Engineer: The target is an Activator of Hsp90 ATPase homologue 1/2-like C-terminal domain-containing protein from Actinomycetes: MTKLTGRLDDDRRTLVLTRQFDVPAEQLWTDFTDPDRLERWFGAWTGDPASGQVMLTMNAEAESVPAVPCRILHCDRPRRLSVTVTDSFGTWQLAIGFDEDEGSTRLTLRHEEVDLQTVPEVGPGWEWYLDRLTAAVAGEAPPTLEDFVDTYAPMGQDYAVMISGS

The starting design is a 75-residue minibinder: MEQKEVVKEAKEKLDARAVNLSEDNMRQIDELFEKMKKAKSVKEIIEILFEMLKRKLINILIFAILYLHIMPNLN

A model of the two together, with the target as the first chain:
Amino acid sequence: MTKLTGRLDDDRRTLVLTRQFDVPAEQLWTDFTDPDRLERWFGAWTGDPASGQVMLTMNAEAESVPAVPCRILHCDRPRRLSVTVTDSFGTWQLAIGFDEDEGSTRLTLRHEEVDLQTVPEVGPGWEWYLDRLTAAVAGEAPPTLEDFVDTYAPMGQDYAVMISGS
Amino acid sequence: MEQKEVVKEAKEKLDARAVNLSEDNMRQIDELFEKMKKAKSVKEIIEILFEMLKRKLINILIFAILYLHIMPNLN
Repeated sequence: MTKLTGRLDDDRRTLVLTRQFDVPAEQLWTDFTDPDRLERWFGAWTGDPASGQVMLTMNAEAESVPAVPCRILHCDRPRRLSVTVTDSFGTWQLAIGFDEDEGSTRLTLRHEEVDLQTVPEVGPGWEWYLDRLTAAVAGEAPPTLEDFVDTYAPMGQDYAVMISGS
Repeated sequence: MEQKEVVKEAKEKLDARAVNLSEDNMRQIDELFEKMKKAKSVKEIIEILFEMLKRKLINILIFAILYLHIMPNLN
């Protein structure tokens, strides 16, 4: 059973996932912000970030391309990035932290204002995406959609236990 | 629970979360849900869920919600 990297914050409104990478914060920042790098694990974007919004295509899940708005709320390179992503099913409020120590970086992904009833689904989704990031950093093949069904979706039970307390 | 009812409940979960679906996307989703009601196996249902994701009619969160509702009630 894969160990969860996610937990609820004390406010019980934020899902927080934490991962450790043996690379500098600037590299992970680039993995999140350069369109060619982001496409390796999440999706691509176009547009002008100086306008405060870009258009994101989440190609990791499929090949076809309805773009969705990604609004940039805060950008403090290479330490903090906050965005919202809005699609046909709602708006995700995301805050990403990159905390470097001696050439290694702790990544903290915060999914704010999360609906607790959806955490058993949201958590496995982020575990899958963050494992795709880990594979991209390592130059390895990322987990597939079949892996999601076989490996990540079952983690929903562990997330349900986690949100009901320890 | 009967397969048609399980699939109907899954559609209701999707509908409850839809904020801004185009008419074309909703039409495609409706067609795929009708196929799920008629599916002859659990494998076929999973293939239809993957198809929705591949067409970008749903995202991974919606996929997980549908999968986790359907699979326990058919297994």

How does it sit?

Analyst: The structures and binding changes here are all computed predictions, not measurements. The binder's loop after helix 1 lies against target Ser88 and Phe89. Helices 3 and 4 cover a helical face that includes target Glu121, Trp128, Phe148 and Val149. Between those helices, binder Asn59 hydrogen-bonds to target Asp87.

Engineer: In helix 4, binder Ile65 rests against target Glu121. What does Ile65→Leu do?

Analyst: The modelled interface deteriorates. No reliable pose emerges, so contacts cannot explain why. The starting design remains the running best.

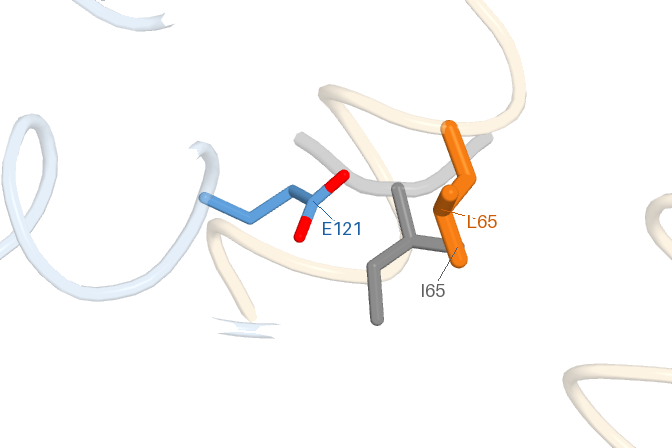
Ile65→Leu, overlaid on the earlier pose near target Glu121, with the old side chain gray, the new one orange and the target blue. Only one of the repeated predictions is pictured each time, with dashes for its possible hydrogen bonds; some don't hold up in repeat predictions, and the text doesn't count them.

Engineer: What about Leu61→Ala + Ile65→Leu? Both old helix 4 residues touch target Glu121, and Leu61 also meets target Val122.

Analyst: The modelled interface improves greatly, making this the running best. Both positions keep their partners, while binder Arg17 gains a salt bridge to target Glu121, and binder Ile46 and Tyr67 reach target Val149 and Pro154, respectively. Since Leu65 alone was unfavorable, Ala61 makes the difference here, perhaps because a smaller side chain lets the helix settle better.

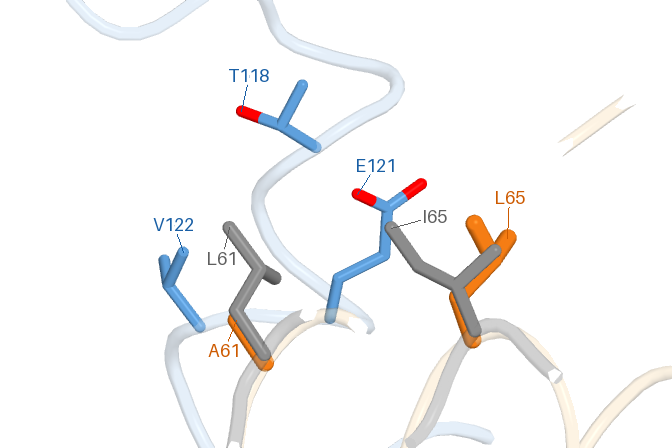
Leu61→Ala + Ile65→Leu beside target Thr118, Glu121 and Val122.

Engineer: Binder Leu65 now touches target Glu121, and Leu68, a turn along, meets target Pro120 and Gly156. How does Leu65→Arg + Leu68→Trp fare?

Analyst: It is expected to hurt badly and is dropped. Arg65 forms a salt bridge with target Glu121, and Trp68 lies against target Gly156, Gln157 and Ala160, but binder Ala64 loses target Phe148. The added bulk may shift the helix, though this trial cannot separate the mutations.

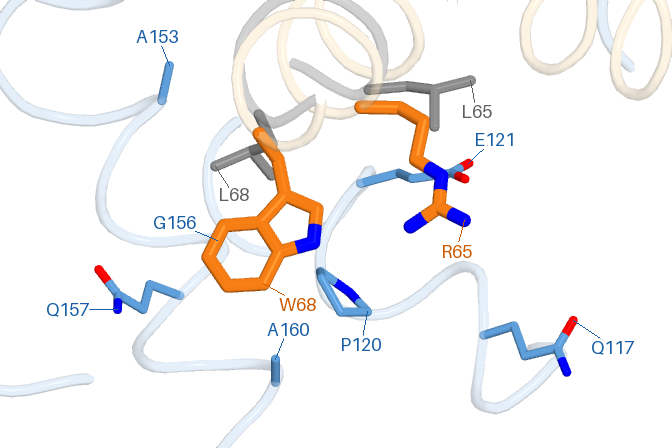
Leu65→Arg + Leu68→Trp with target Pro120, Glu121, Gly156, Gln157 and Ala160.

Engineer: And Asn59→Thr + Ile62→Val? The loop's Asn59 bonds to target Asp87, while Ile62 in helix 4 contacts target Phe89.

Analyst: The modelled interface deteriorates, so neither is kept. Val62 still meets Phe89, but Thr59 only grazes the target and loses the hydrogen bond. That loss is a plausible cause, although Val62 could contribute.

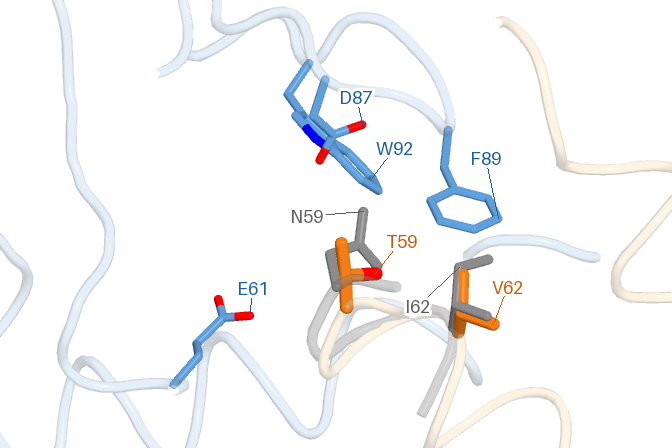
Asn59→Thr + Ile62→Val near target Glu61, Asp87, Phe89 and Trp92.

Engineer: Binder Tyr67, in helix 4, leans on target Ala153 and Pro154. What happens with Tyr67→Pro?

Analyst: The modelled interface deteriorates sharply, and Tyr67 stays. The variant has no dependable placement. Proline removes both the aromatic ring and a backbone hydrogen-bond donor, so it probably costs contact and distorts the helix.

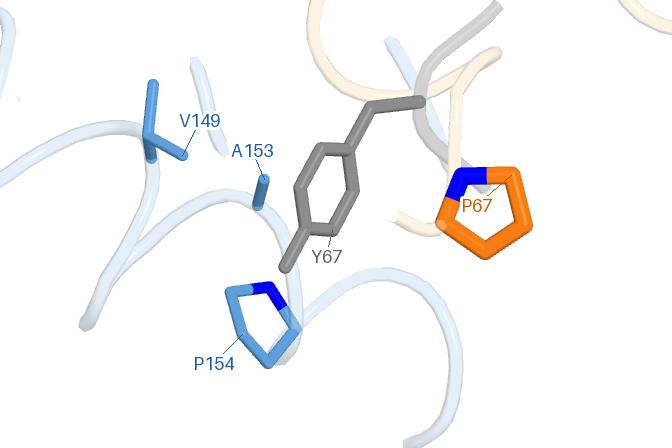
Tyr67→Pro beside target Val149, Ala153 and Pro154.

Engineer: In the same helix, Ala64 touches target Glu121 and Phe148. What of Ala64→Asn?

Analyst: The modelled interface is about as good as before, and the mutation is not carried forward. Asn64 keeps both contacts and hydrogen-bonds to the backbone of target Pro120, while binder Tyr67 loses target Pro154. Gain and loss may cancel.

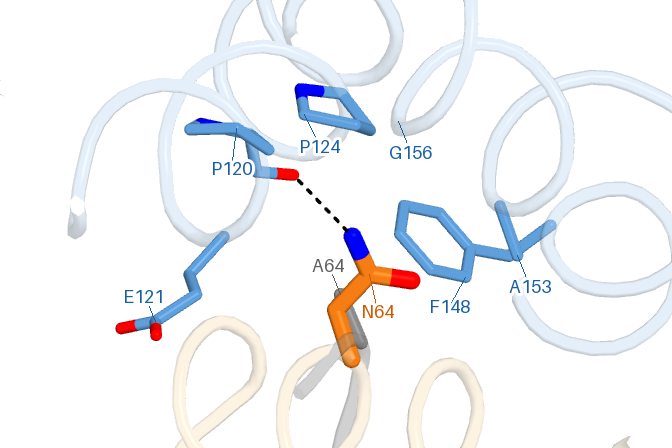
Ala64→Asn among target Pro120, Glu121, Pro124 and Phe148.

Engineer: Binder Arg17, in helix 1, has that salt bridge to target Glu121. How does Arg17→Ile turn out?

Analyst: It is expected to hurt severely, so Arg17 remains. Ile17 touches target Phe89 instead, and binder Leu21 loses target Ser88. A short hydrophobic side chain apparently cannot replace arginine's reach and charge.

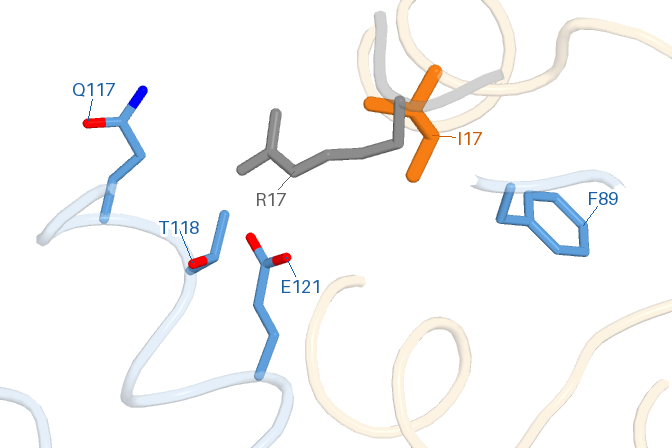
Arg17→Ile with target Phe89, Gln117, Thr118 and Glu121.

Engineer: Next is Ala18→Gly + Leu57→Phe, both in binder loops. Ala18 sits against target Phe89, which Leu57 only brushes.

Analyst: The modelled interface deteriorates greatly, and the pair is discarded. There is no trustworthy pose to inspect. Glycine might loosen its loop, or phenylalanine might crowd its neighbors, but neither can be singled out.

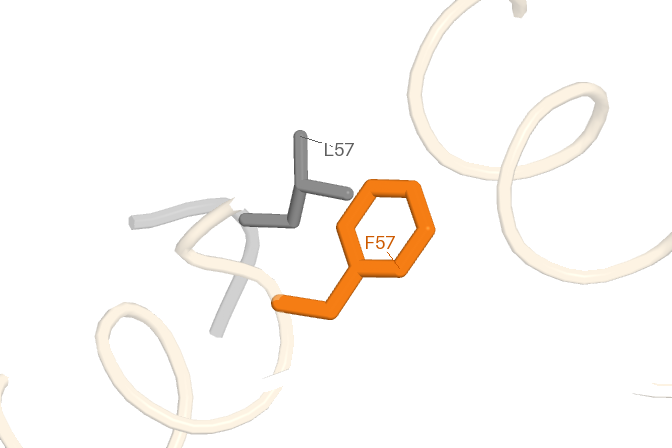
Leu57→Phe, overlaid on the earlier pose, with no target residue near enough to draw.

Engineer: What does Leu65→Arg do alone, replacing the binder leucine against target Glu121?

Analyst: Predicted binding is essentially unchanged, and Leu65 stays. Arg65 adds a salt bridge to Glu121, perhaps offset by lost contacts such as binder Ala64 with target Phe148. This points to Trp68 as the trouble in the earlier pair, at least alongside Arg65.

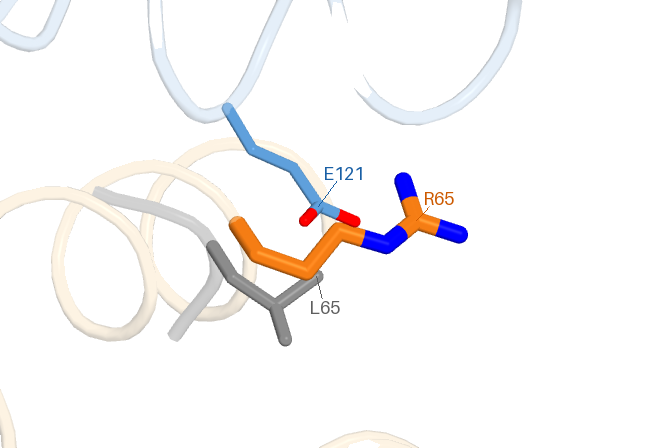
Leu65→Arg beside target Glu121.

Engineer: In the running best, Lys56 in the loop after helix 3 contacts target Val65 and Pro66. What about Lys56→Gly?

Analyst: It is expected to help, and joins the running best. Gly56 makes only glancing contact, and binder Ile46 and Tyr67 lose target Val149 and Pro154, respectively, so contacts do not explain the gain. Glycine may let the loop turn with less strain.

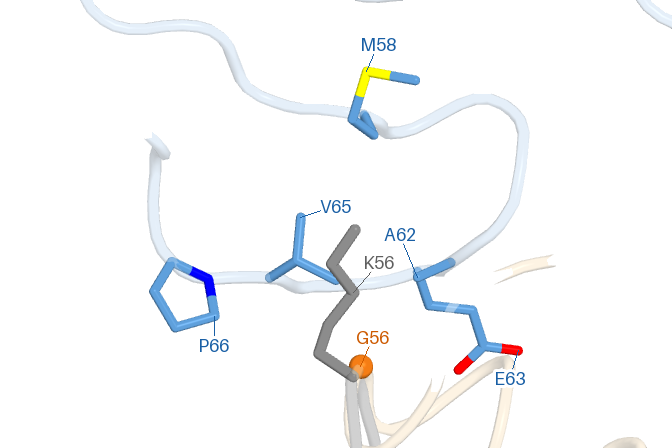
Lys56→Gly near target Met58, Ala62, Glu63, Val65 and Pro66.

Engineer: Binder Val19, in the loop after helix 1, pairs its backbone with that of target Ser88 and touches target Phe89. Does Val19→Lys matter?

Analyst: The modelled interface holds about level, and Val19 is retained. Lys19 preserves both interactions, probably because a backbone hydrogen bond depends little on the side chain and lysine's aliphatic stem can still meet the ring.

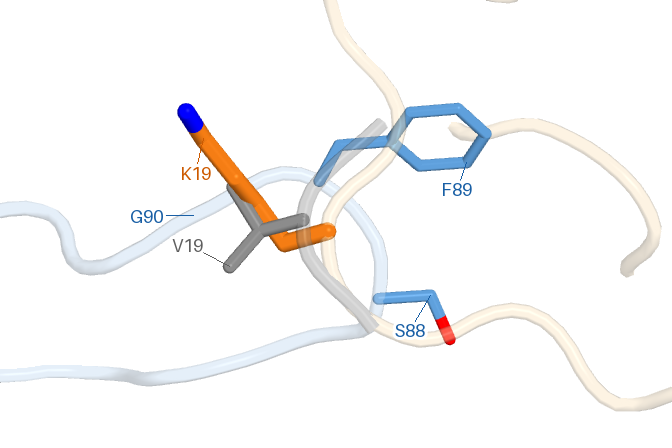
Val19→Lys alongside target Ser88, Phe89 and Gly90.

Engineer: Consider Phe50→Ile + Asn59→Arg. Phe50, in helix 3, covers target Leu145 and Val149, and Asn59 has its bond to target Asp87.

Analyst: Together they are expected to hurt and are not kept. Arg59 forms salt bridges with target Glu61 and Asp87 and touches target Met58, Phe89 and Trp92. However, Ile50 loses Leu145, and binder Leu21 and Ile58 come away from Phe89. Lost hydrophobic contact may outweigh the new charge pairs, with either mutation responsible.

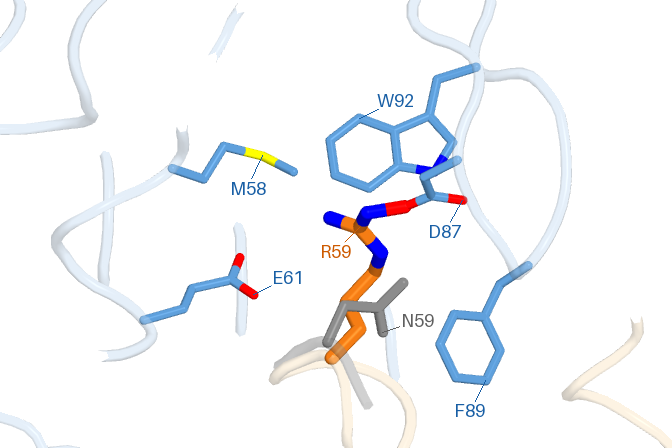
Asn59→Arg among target Met58, Glu61, Asp87, Phe89 and Trp92.

Engineer: And Val19→Lys + Asn59→Thr, where the valine meets target Ser88 and Phe89 and the asparagine meets target Asp87?

Analyst: The modelled interface deteriorates steeply, leaving the running best as it is. The binder cannot be placed with confidence. Lys19 alone was neutral, which implicates Thr59 or its combination with Lys19. Threonine may be too short to reach Asp87, as its earlier trial also suggests.

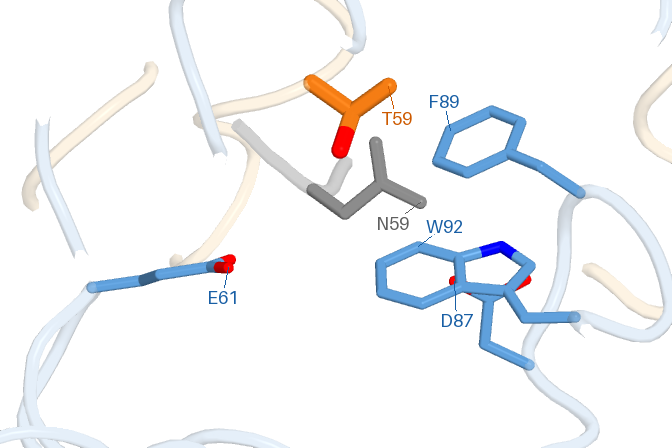
Asn59→Thr near target Glu61, Asp87, Phe89 and Trp92.

Engineer: Back in helix 4, Leu65 lies against target Glu121. What comes of Leu65→Pro?

Analyst: It is expected to hurt a great deal and is set aside. Pro65 still touches Glu121, but binder Ala61 no longer does, and binder Leu53 and Ile58 lose target Glu61 and Phe89, respectively. Since arginine is tolerated here, proline's disruption of the helix is the likely cause.

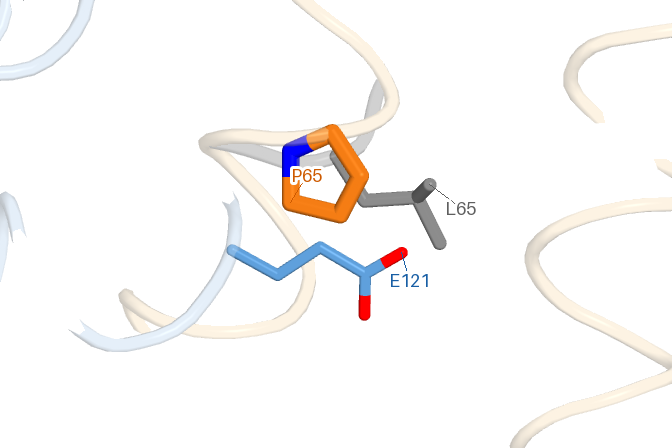
Leu65→Pro next to target Glu121.

Engineer: Ile60 begins helix 4, nestling against target Glu61, Trp128 and Phe148, with a backbone hydrogen bond to that glutamate. How about Ile60→Val?

Analyst: The modelled interface improves, and Val60 enters the running best. It keeps those interactions, while binder Phe50, Phe63 and Tyr67 gain target Glu146, Ala153 and Pro154, respectively. Some contacts elsewhere lapse, but the smaller side chain may seat the aromatic residues better.

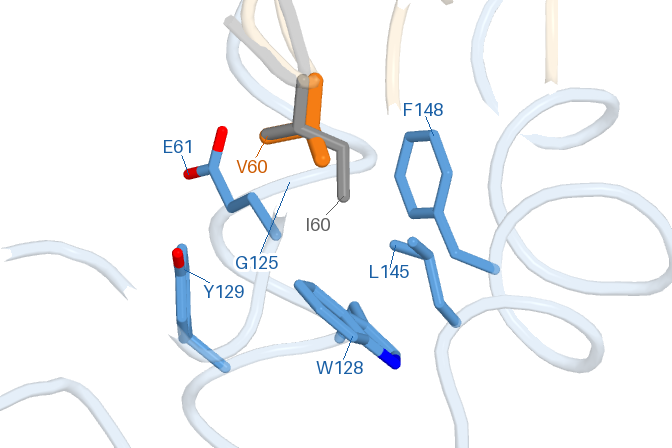
Ile60→Val among target Glu61, Gly125, Trp128, Tyr129, Leu145 and Phe148.

Engineer: Binder Arg55, in helix 3, only skims target Ala62 and Ser64. What does Arg55→Ile do?

Analyst: The modelled interface deteriorates drastically, so Arg55 stays. No convincing pose results, and the sparse original contacts do not explain it. A β-branched hydrophobic residue might disturb the end of the helix.

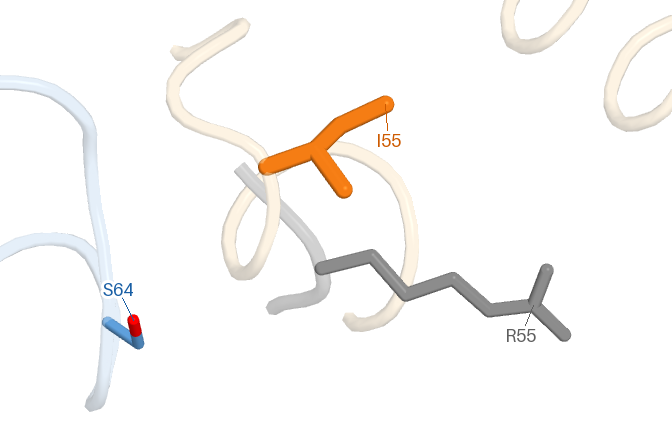
Arg55→Ile near target Ser64.

Engineer: Which design is best overall?

Analyst: The one carrying Lys56→Gly + Ile60→Val + Leu61→Ala + Ile65→Leu. Its interface is confidently modelled and predicted to be far better than the starting one. Its sequence is: MEQKEVVKEAKEKLDARAVNLSEDNMRQIDELFEKMKKAKSVKEIIEILFEMLKRGLINVAIFALLYLHIMPNLN

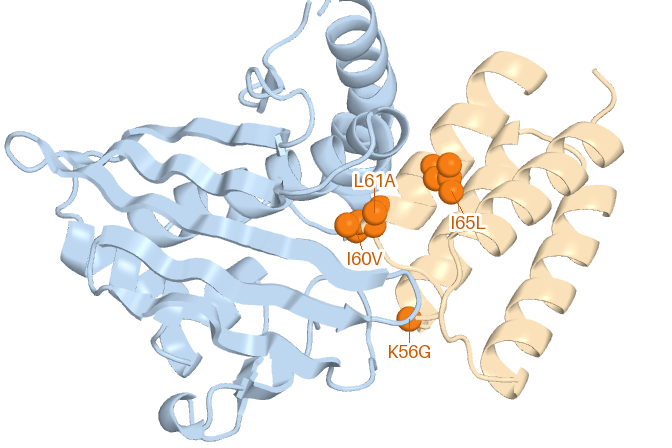
The whole final complex, with the target pale blue, the binder pale orange and side chains that differ from the start as orange spheres.

Engineer: So what does this target want from a binder?

Analyst: The predictions favor compact side chains at the start of helix 4: Val60 against target Trp128 and Phe148, and Ala61 against target Val122, with glycine at 56 in the preceding loop. The binder's aromatic Phe50, Phe63 and Tyr67 cover the target's surface from Leu145 to Pro154, while binder Leu14, Ala18, Leu21 and Ile62 surround target Phe89.

The favored polar links are binder Arg17 to target Glu121, binder Asn59 to target Asp87, and the backbone of binder residues 19 and 20 to target Ser88. Taken singly, Lys19, Asn64 and Arg65 are tolerated in the binder without predicted benefit, so an extra hydrogen bond or salt bridge is no guarantee of a gain.

The predictions disfavor proline at binder positions 65 and 67, isoleucine in place of Arg17 or Arg55, and probably tryptophan at 68 and threonine at 59, though those two appear only in paired mutations.